Student: What surface of the target does this nanobody cover?

Tutor: A patch of loops and strands on a Rieske domain-containing protein from Pseudomonadota, with both acidic and nonpolar side chains. Every structure and binding effect we discuss is a prediction, not a measurement.

Student: Here is the target: MARHYVCDRRDIAENGMATFDLTGGASILLLRVDDQVYACDGVCPHQEVRLEDGLFDGEVLTCHQHMWQWNVATGEPVGLAECPLNVYKVDMEGEAIYVDPDMKL

And the starting nanobody: QLQLVESGGGLVQPGGSLRLSCEASGFTLSDFNVYWYRQAPGKQRELVAFIITNGNKLYADSVKGRFTISRDNAKNTVYLQMNSLRPEDTAIYYCAKRRLGGNVSDFYWGKGTPVTVSS

Predicted starting complex, target first:
């Protein structure tokens, strides 16, 4: 699968996040800290809940439903989460952000 | 040296209110994300509410609209205001902190304050 242009880095607020639906049906959440952008699944692996409705603190993403948490750089559970979150490779060309949903980290 | 001390727990009737305090000593609490967890007898500890360093907050659905987390930096304290208490809120409540950039296992816990909601 080829990588998809998603958005520009400036389109994501500092310490913010936004969900994008890619061609092929993948729902991808982008998260920004300074110059770094992370990409993960847009839907909670525990329940069908939008992760952008949770809270991102610059490192840890918390889902609002059952308060499951993950490190967004690694997808590894924090605290009570029982499974990892899928995270994806992010390619940046200047401000342009690309994600290939088949390039999991 | 470094301590988180919870207080304000006790026995309260259903529909009542309590305010829990988490006071830090030996460090500046506003540099950390601060969490309230609770653990009922025979259950796993669960995250109830937290406040991050920029002031943003998140609540578990089970307490949203009834509980309010807040921070008083001058007193180096985080509060959990618990209103409309129900018997299912009965638990030991723990304050915890975590700094950004830390290891996932680097939560620092208080000793807990018990809350009982009963007629």
């Amino acid at each position: 699968m080829a990588r998809h242009y998603v958005c520009d880095r400036r389109d994501i607020a500092e310490n913010g996040m936004a969900t994008f639906d890619l061609t092929g049906g993948a729902s991808i959440l982008l998260l920004r800290v300074d110059d770094q952008v992370y990409a993960c699944d847009g839907v909670c692996p525990h329940q069908e809940v939008r992760l952008e409705d949770g809270l991102f603190d610059g490192e840890v993403l918390t889902c609002h439903q059952h308060m499951w948490q993950w490190n967004v750089a690694t997808g590894e559970p924090v605290g009570l989460a029982e499974c990892p979150l899928n995270v994806y490779k992010v390619d940046m060309e200047g401000e342009a952000i690309y994600v290939d949903p088949d390039m999991k980290l | 040296q470094l301590q988180l001390v919870e207080s304000g727990g006790g026995l309260v009737q259903p529909g009542g209110s309590l305010r829990l305090s988490c006071e830090a000593s030996g460090f500046t609490l506003s540099d950390f994300n601060v969490y309230w967890y609770r653990q009922a007898p025979g259950k796993q500890r669960e995250l109830v509410a937290f406040i991050i360093t920029n002031g943003n907050k998140l609540y578990a659905d089970s307490v949203k609209g009834r509980f309010t987390i807040s921070r008083d930096n001058a007193k180096n304290t985080v509060y959990l205001q618990m209103n409309s208490l129900r018997p299912e809120d009965t638990a030991i409540y723990y304050c915890a902190k975590r700094r950004l950039g830390g290891n996932v296992s680097d939560f620092y816990w208080g000793k807990g304050t018990p809350v009982t909601v009963s007629s």

Numbering runs sequentially along each chain, without an antibody scheme. What happens with the binder replacements Arg98 to Val and Phe107 to Leu?

Tutor: Both sit in CDR3, where Arg98 forms a salt bridge with target Glu59 and Phe107 rests on target Val78. The mutant is predicted to bind more weakly than the parent sequence, meaning the best design so far. It has no reliable pose, and the replacements' effects cannot be separated here.

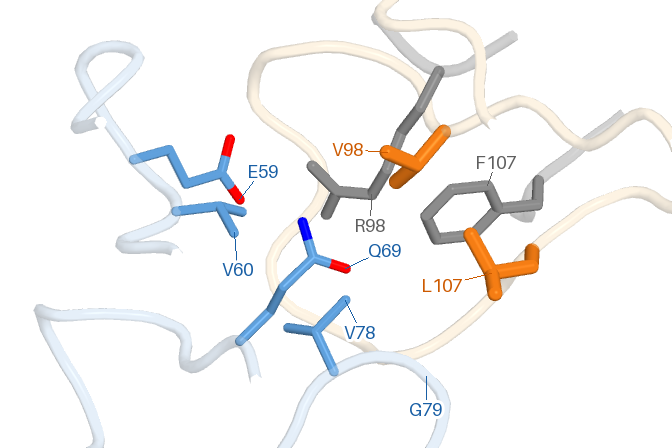
Arg98 to Val and Phe107 to Leu near target Glu59 and Val78, with old side chains gray, new ones orange and target residues blue. Each close-up shows one of several predicted models, with close polar atoms joined by dashes; some don't hold up in repeat predictions, and the text doesn't count them.

Student: What about Arg98 to Gln alone?

Tutor: This changes the partner of target Glu59, and it comes out behind in the prediction. Its contacts are uncertain, but glutamine is neutral, so the positive charge probably matters.

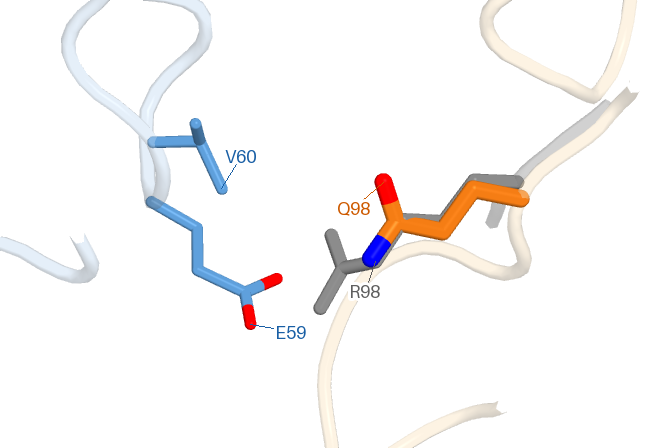
Arg98 to Gln, laid onto the parent's pose, near target Glu59 and Val60.

Student: And Lys57 to Ile with Val104 to Pro?

Tutor: Lys57 in CDR2 grazes target Leu55, and Val104 in CDR3 lies against target Val78. This mutant is predicted to bind more tightly and becomes the parent sequence. Ile57 and Pro104 keep those contacts. Binder Arg98 gains a salt bridge to target Asp57, and binder Ser105 hydrogen-bonds to the backbone of target Pro77. Meanwhile, binder Leu100 stops packing against target Asp57, and binder Gly101 loses its backbone hydrogen bond to target Glu59. Proline may reshape the loop, though either replacement could be responsible.

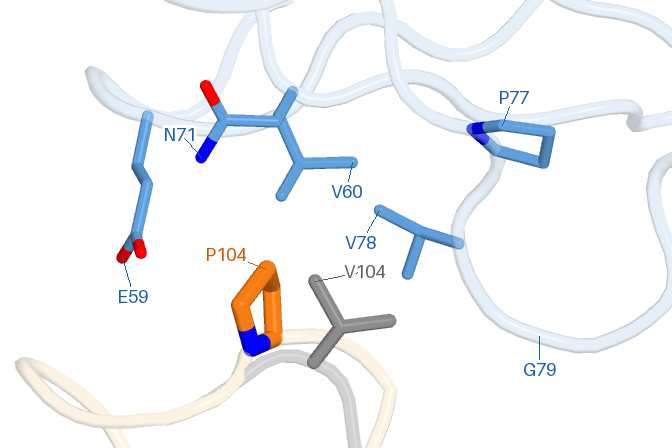
Val104 to Pro near target Val60, Pro77 and Val78.

Student: What does Leu58 to Glu do?

Tutor: Leu58 in CDR2 nestles among target Gly54, Leu55, Thr62, His64 and Met67. The mutant falls far behind in the prediction, with no dependable pose. Burying a charge against this largely uncharged patch is probably costly.

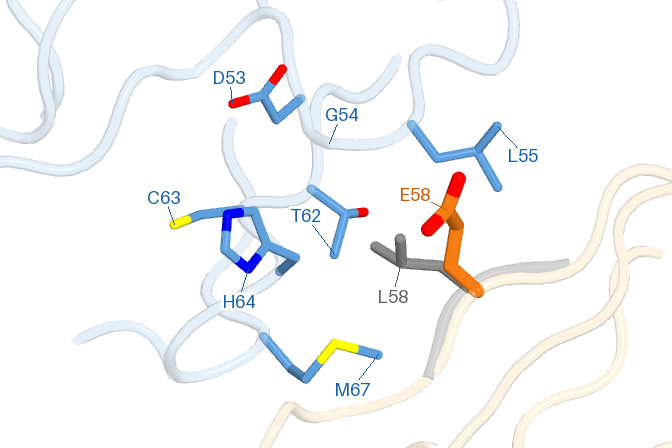
Leu58 to Glu, laid onto the parent's pose, near target Leu55, Thr62, His64 and Met67.

Student: How about Asn56 to Phe?

Tutor: Asn56 in CDR2 only brushes target Leu55. The mutant is predicted to bind much more weakly and cannot be placed confidently. That faint original contact does not explain so large a loss.

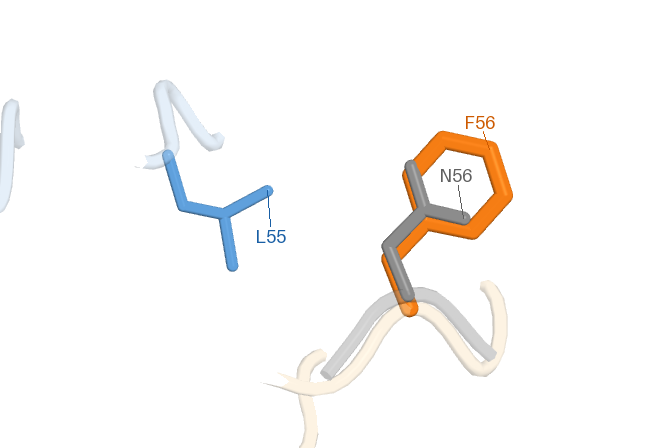
Asn56 to Phe beside target Leu55.

Student: And Leu58 to Gly?

Tutor: This removes the side chain lying against target Leu55, Met67 and their neighbors. It comes out far behind in the prediction. No clear pose emerges, but glycine presumably leaves a cavity and loosens the backbone.

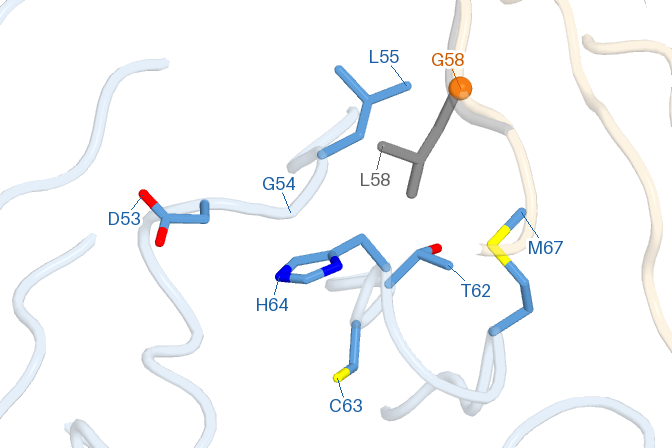
Leu58 to Gly, laid onto the parent's pose, near target Leu55, Thr62 and Met67.

Student: What about Leu58 to Phe?

Tutor: An aromatic ring takes leucine's place against that same patch, and the mutant is predicted to bind far more weakly. Its contacts are unresolved. Being nonpolar seems insufficient, so the site probably needs leucine's size and shape too.

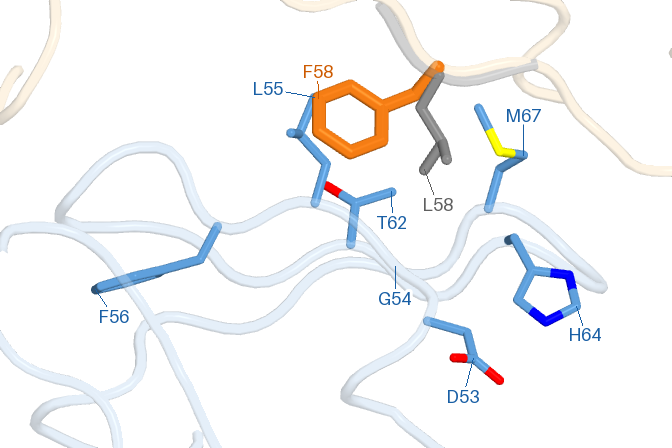
Leu58 to Phe, laid onto the parent's pose, near target Leu55, His64 and Met67.

Student: What happens with Gly101 to Asp and Ser105 to Asp?

Tutor: In CDR3, Gly101 lightly touches target Glu59, while Ser105 bonds to the backbone of target Pro77. The prediction puts this mutant far behind, without a trustworthy pose. The added negative charges may be repelled by target Asp57 and Glu59.

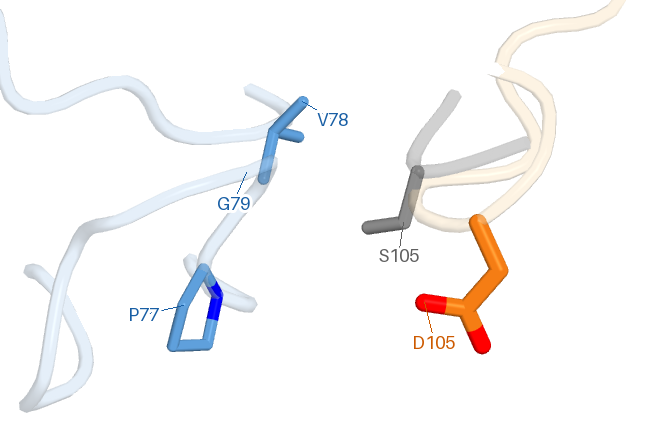
Ser105 to Asp near target Pro77, Val78 and Gly79.

Student: And Arg98 to Met?

Tutor: In this parent sequence, Arg98 pairs with target Asp57 and Glu59. The mutant is predicted to bind much more weakly, and its placement is uncertain. Methionine is long but uncharged, which again suggests that these acids want a positive partner.

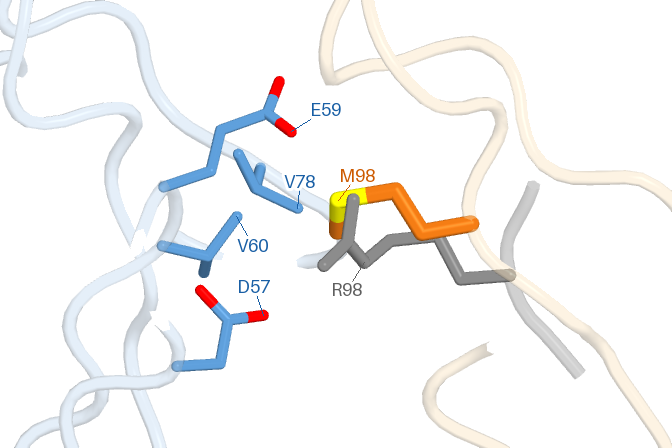
Arg98 to Met near target Asp57 and Glu59.

Student: How do Ile57 to Pro and Gly101 to Thr fare?

Tutor: Ile57 skims target Leu55, as Gly101 does target Glu59. Together the replacements come out far behind in the prediction, with no settled pose. Each restricts the backbone, so either might distort its loop.

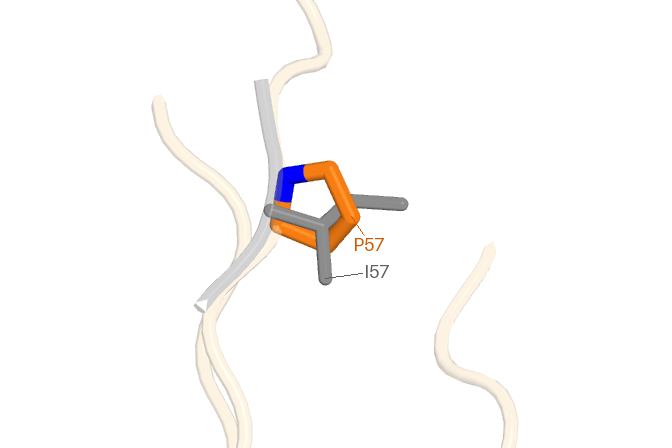
Ile57 to Pro, with no target residue close enough to draw.

Student: What about Tyr35 to Asn with Leu58 to Phe?

Tutor: Tyr35 in CDR1 grazes target Asp57 and Gln69, and Leu58 fills the patch around target Leu55 and Met67. This mutant is predicted to bind far more weakly. It lacks a reliable pose, and since Phe58 alone causes a large loss, we learn little about Asn35.

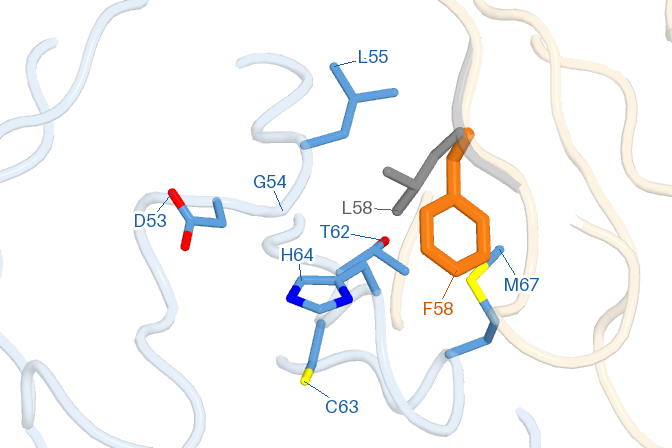
Leu58 to Phe, laid onto the parent's pose, near target Gly54, Leu55 and Met67.

Student: And Ile57 to Trp?

Tutor: Ile57 makes only glancing contact with target Leu55. Tryptophan comes out behind in the prediction. Its bulk may be awkward, but there is no firm pose to support that explanation.

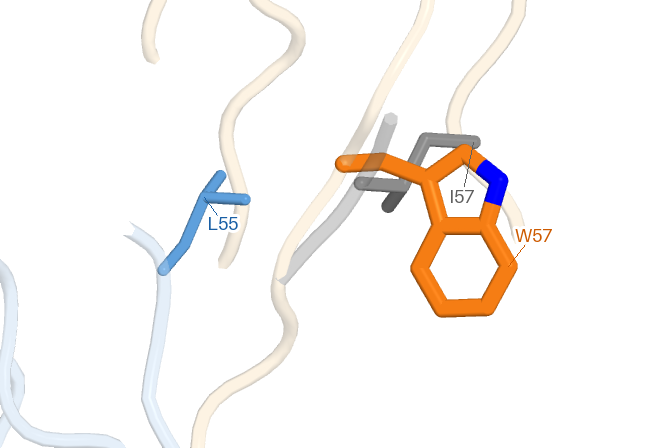
Ile57 to Trp beside target Leu55.

Student: What do Phe50 to Tyr and Ile52 to Lys do?

Tutor: In CDR2, Phe50 presses against target Leu55, Thr62 and Met67, and Ile52 against target Leu55 and Asp57. The mutant is predicted to bind much more weakly, leaving its contacts unclear. A hydroxyl or a charge could disrupt the nonpolar cover over target Leu55.

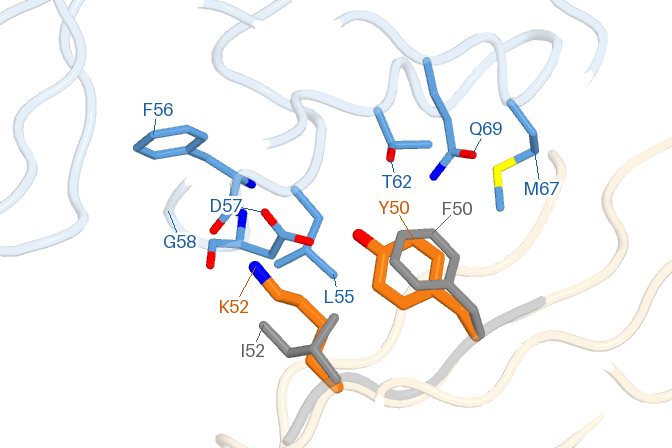
Phe50 to Tyr and Ile52 to Lys, laid onto the parent's pose, near target Leu55, Asp57 and Met67.

Student: How about Ser105 to Asn?

Tutor: Ser105 hydrogen-bonds to the backbone of target Pro77. This mutant comes out ahead in the prediction and becomes the parent sequence. Asn105 lies against target Val78 and bonds to the backbone of target Gly79, while binder Gly101 regains its backbone hydrogen bond to target Glu59. The longer, neutral amide may reach this target loop more comfortably.

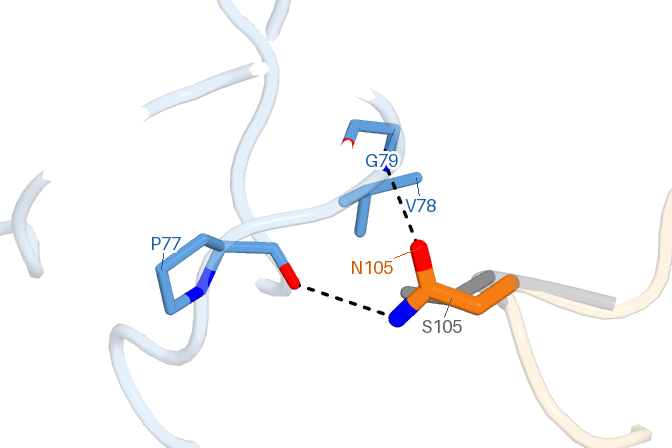
Ser105 to Asn near target Pro77, Val78 and Gly79.

Student: And Tyr35 to Lys with Phe50 to Leu?

Tutor: Tyr35 brushes target Asp57 and Gln69, while Phe50 covers target Leu55, Thr62 and Met67. The mutant is predicted to bind more weakly. Lys35 hydrogen-bonds to target Gln69, and binder Tyr37 now meets target Leu80. However, Leu50 does not reach target Met67, and binder Arg98 loses its bridge to target Asp57. Those losses apparently outweigh the gains.

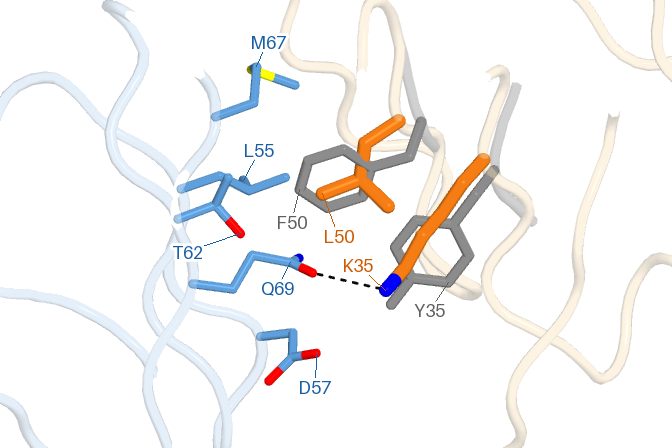
Tyr35 to Lys and Phe50 to Leu near target Leu55, Asp57, Met67 and Gln69.

Student: What about Phe107 to Leu alone?

Tutor: Phe107 rests on target Val78. The mutant is predicted to bind far more tightly, and it becomes the parent sequence. Leu107 has no persistent target contact, but binder Pro104 now also meets target Val60. A smaller side chain may let CDR3 settle closer. This casts suspicion on Arg98 to Val in the earlier pairing, although the parent sequence differs.

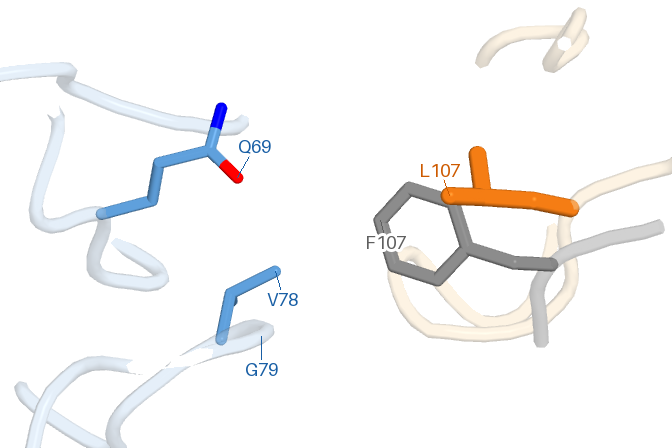
Phe107 to Leu near target Gln69, Val78 and Gly79.

Student: What happens with Phe50 to Leu and Ile52 to Lys?

Tutor: Both original residues cover target Leu55 and its surroundings. The mutant lands far behind in the prediction, with no dependable pose. Lys52 is the suspect, since it also accompanies the large loss with Tyr50, but no mutant isolates it.

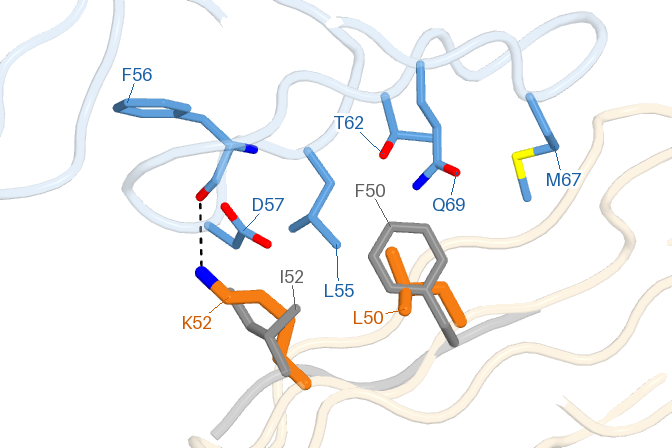
Phe50 to Leu and Ile52 to Lys near target Leu55, Asp57 and Met67.

Student: And Tyr35 to Arg with Ile57 to Glu?

Tutor: Tyr35 lightly touches target Asp57 and Gln69, and Ile57 grazes target Leu55. This mutant is predicted to bind much more weakly. Its pose is unresolved, and those slight contacts do not reveal which new charge is at fault.

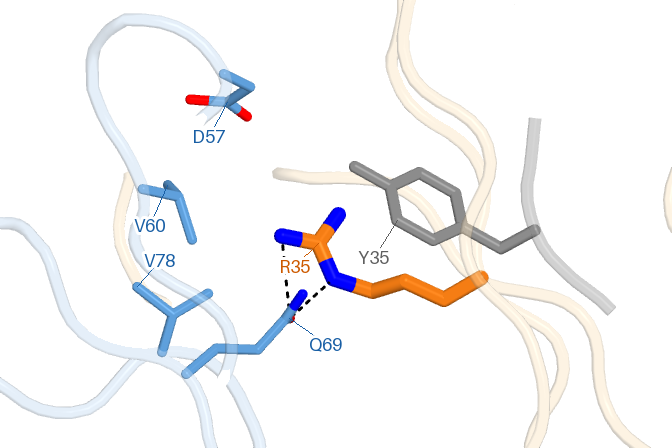
Tyr35 to Arg near target Asp57, Val60 and Gln69.

Student: How does Tyr35 to Leu fare?

Tutor: It removes the ring beside target Asp57 and Gln69, and comes out behind in the prediction. Leu35 makes no lasting target contact, and binder Arg98 trades its salt bridges for a hydrogen bond to target Gln69. Tyrosine may therefore help position that arginine.

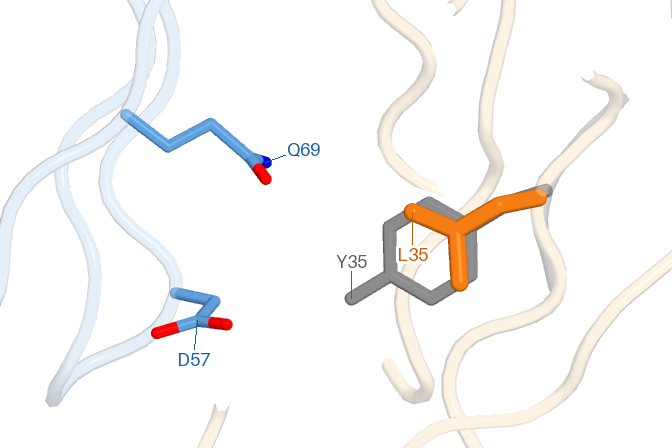
Tyr35 to Leu near target Asp57 and Gln69.

Student: Which design is best overall?

Tutor: The one carrying Lys57 to Ile, Val104 to Pro, Ser105 to Asn and Phe107 to Leu. It has a confidently modelled interface and is predicted to bind far more tightly than the start: QLQLVESGGGLVQPGGSLRLSCEASGFTLSDFNVYWYRQAPGKQRELVAFIITNGNILYADSVKGRFTISRDNAKNTVYLQMNSLRPEDTAIYYCAKRRLGGNPNDLYWGKGTPVTVSS

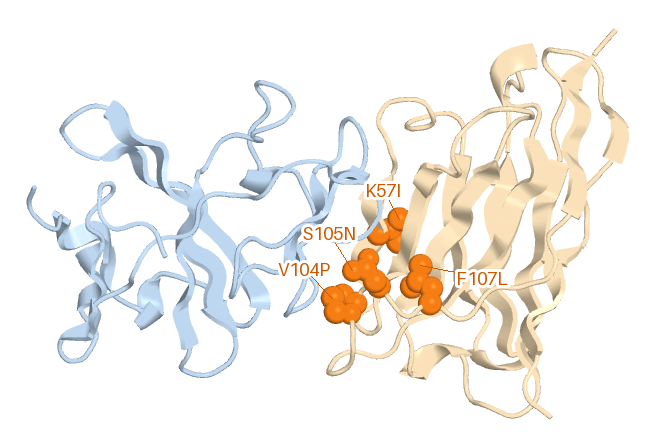
The whole final complex, with the target pale blue, the binder pale orange and side chains that differ from the start as orange spheres.

Student: So what does this target want from a binder?

Tutor: The predictions favor a closely fitted nonpolar surface over target Leu55, Thr62 and Met67. Binder Phe50, Ile52 and Leu58 supply it, with framework Leu47 and Ala60 also against target Met67. They favor binder Arg98 opposite target Asp57 and Glu59, perhaps steadied by binder Tyr35, with binder Asn33 and the Gly101 backbone adding hydrogen bonds to those acids. Around target Val78, they favor a CDR3 with compact Pro104, neutral, hydrogen-bonding Asn105, and leucine rather than phenylalanine at 107.

In the binder, they disfavor neutralizing Arg98, making Leu58 charged, tiny or aromatic, and putting large rings at 56 or 57. Lysine at 52 and acids at 101 and 105 also look unfavorable, though that evidence comes only from paired replacements.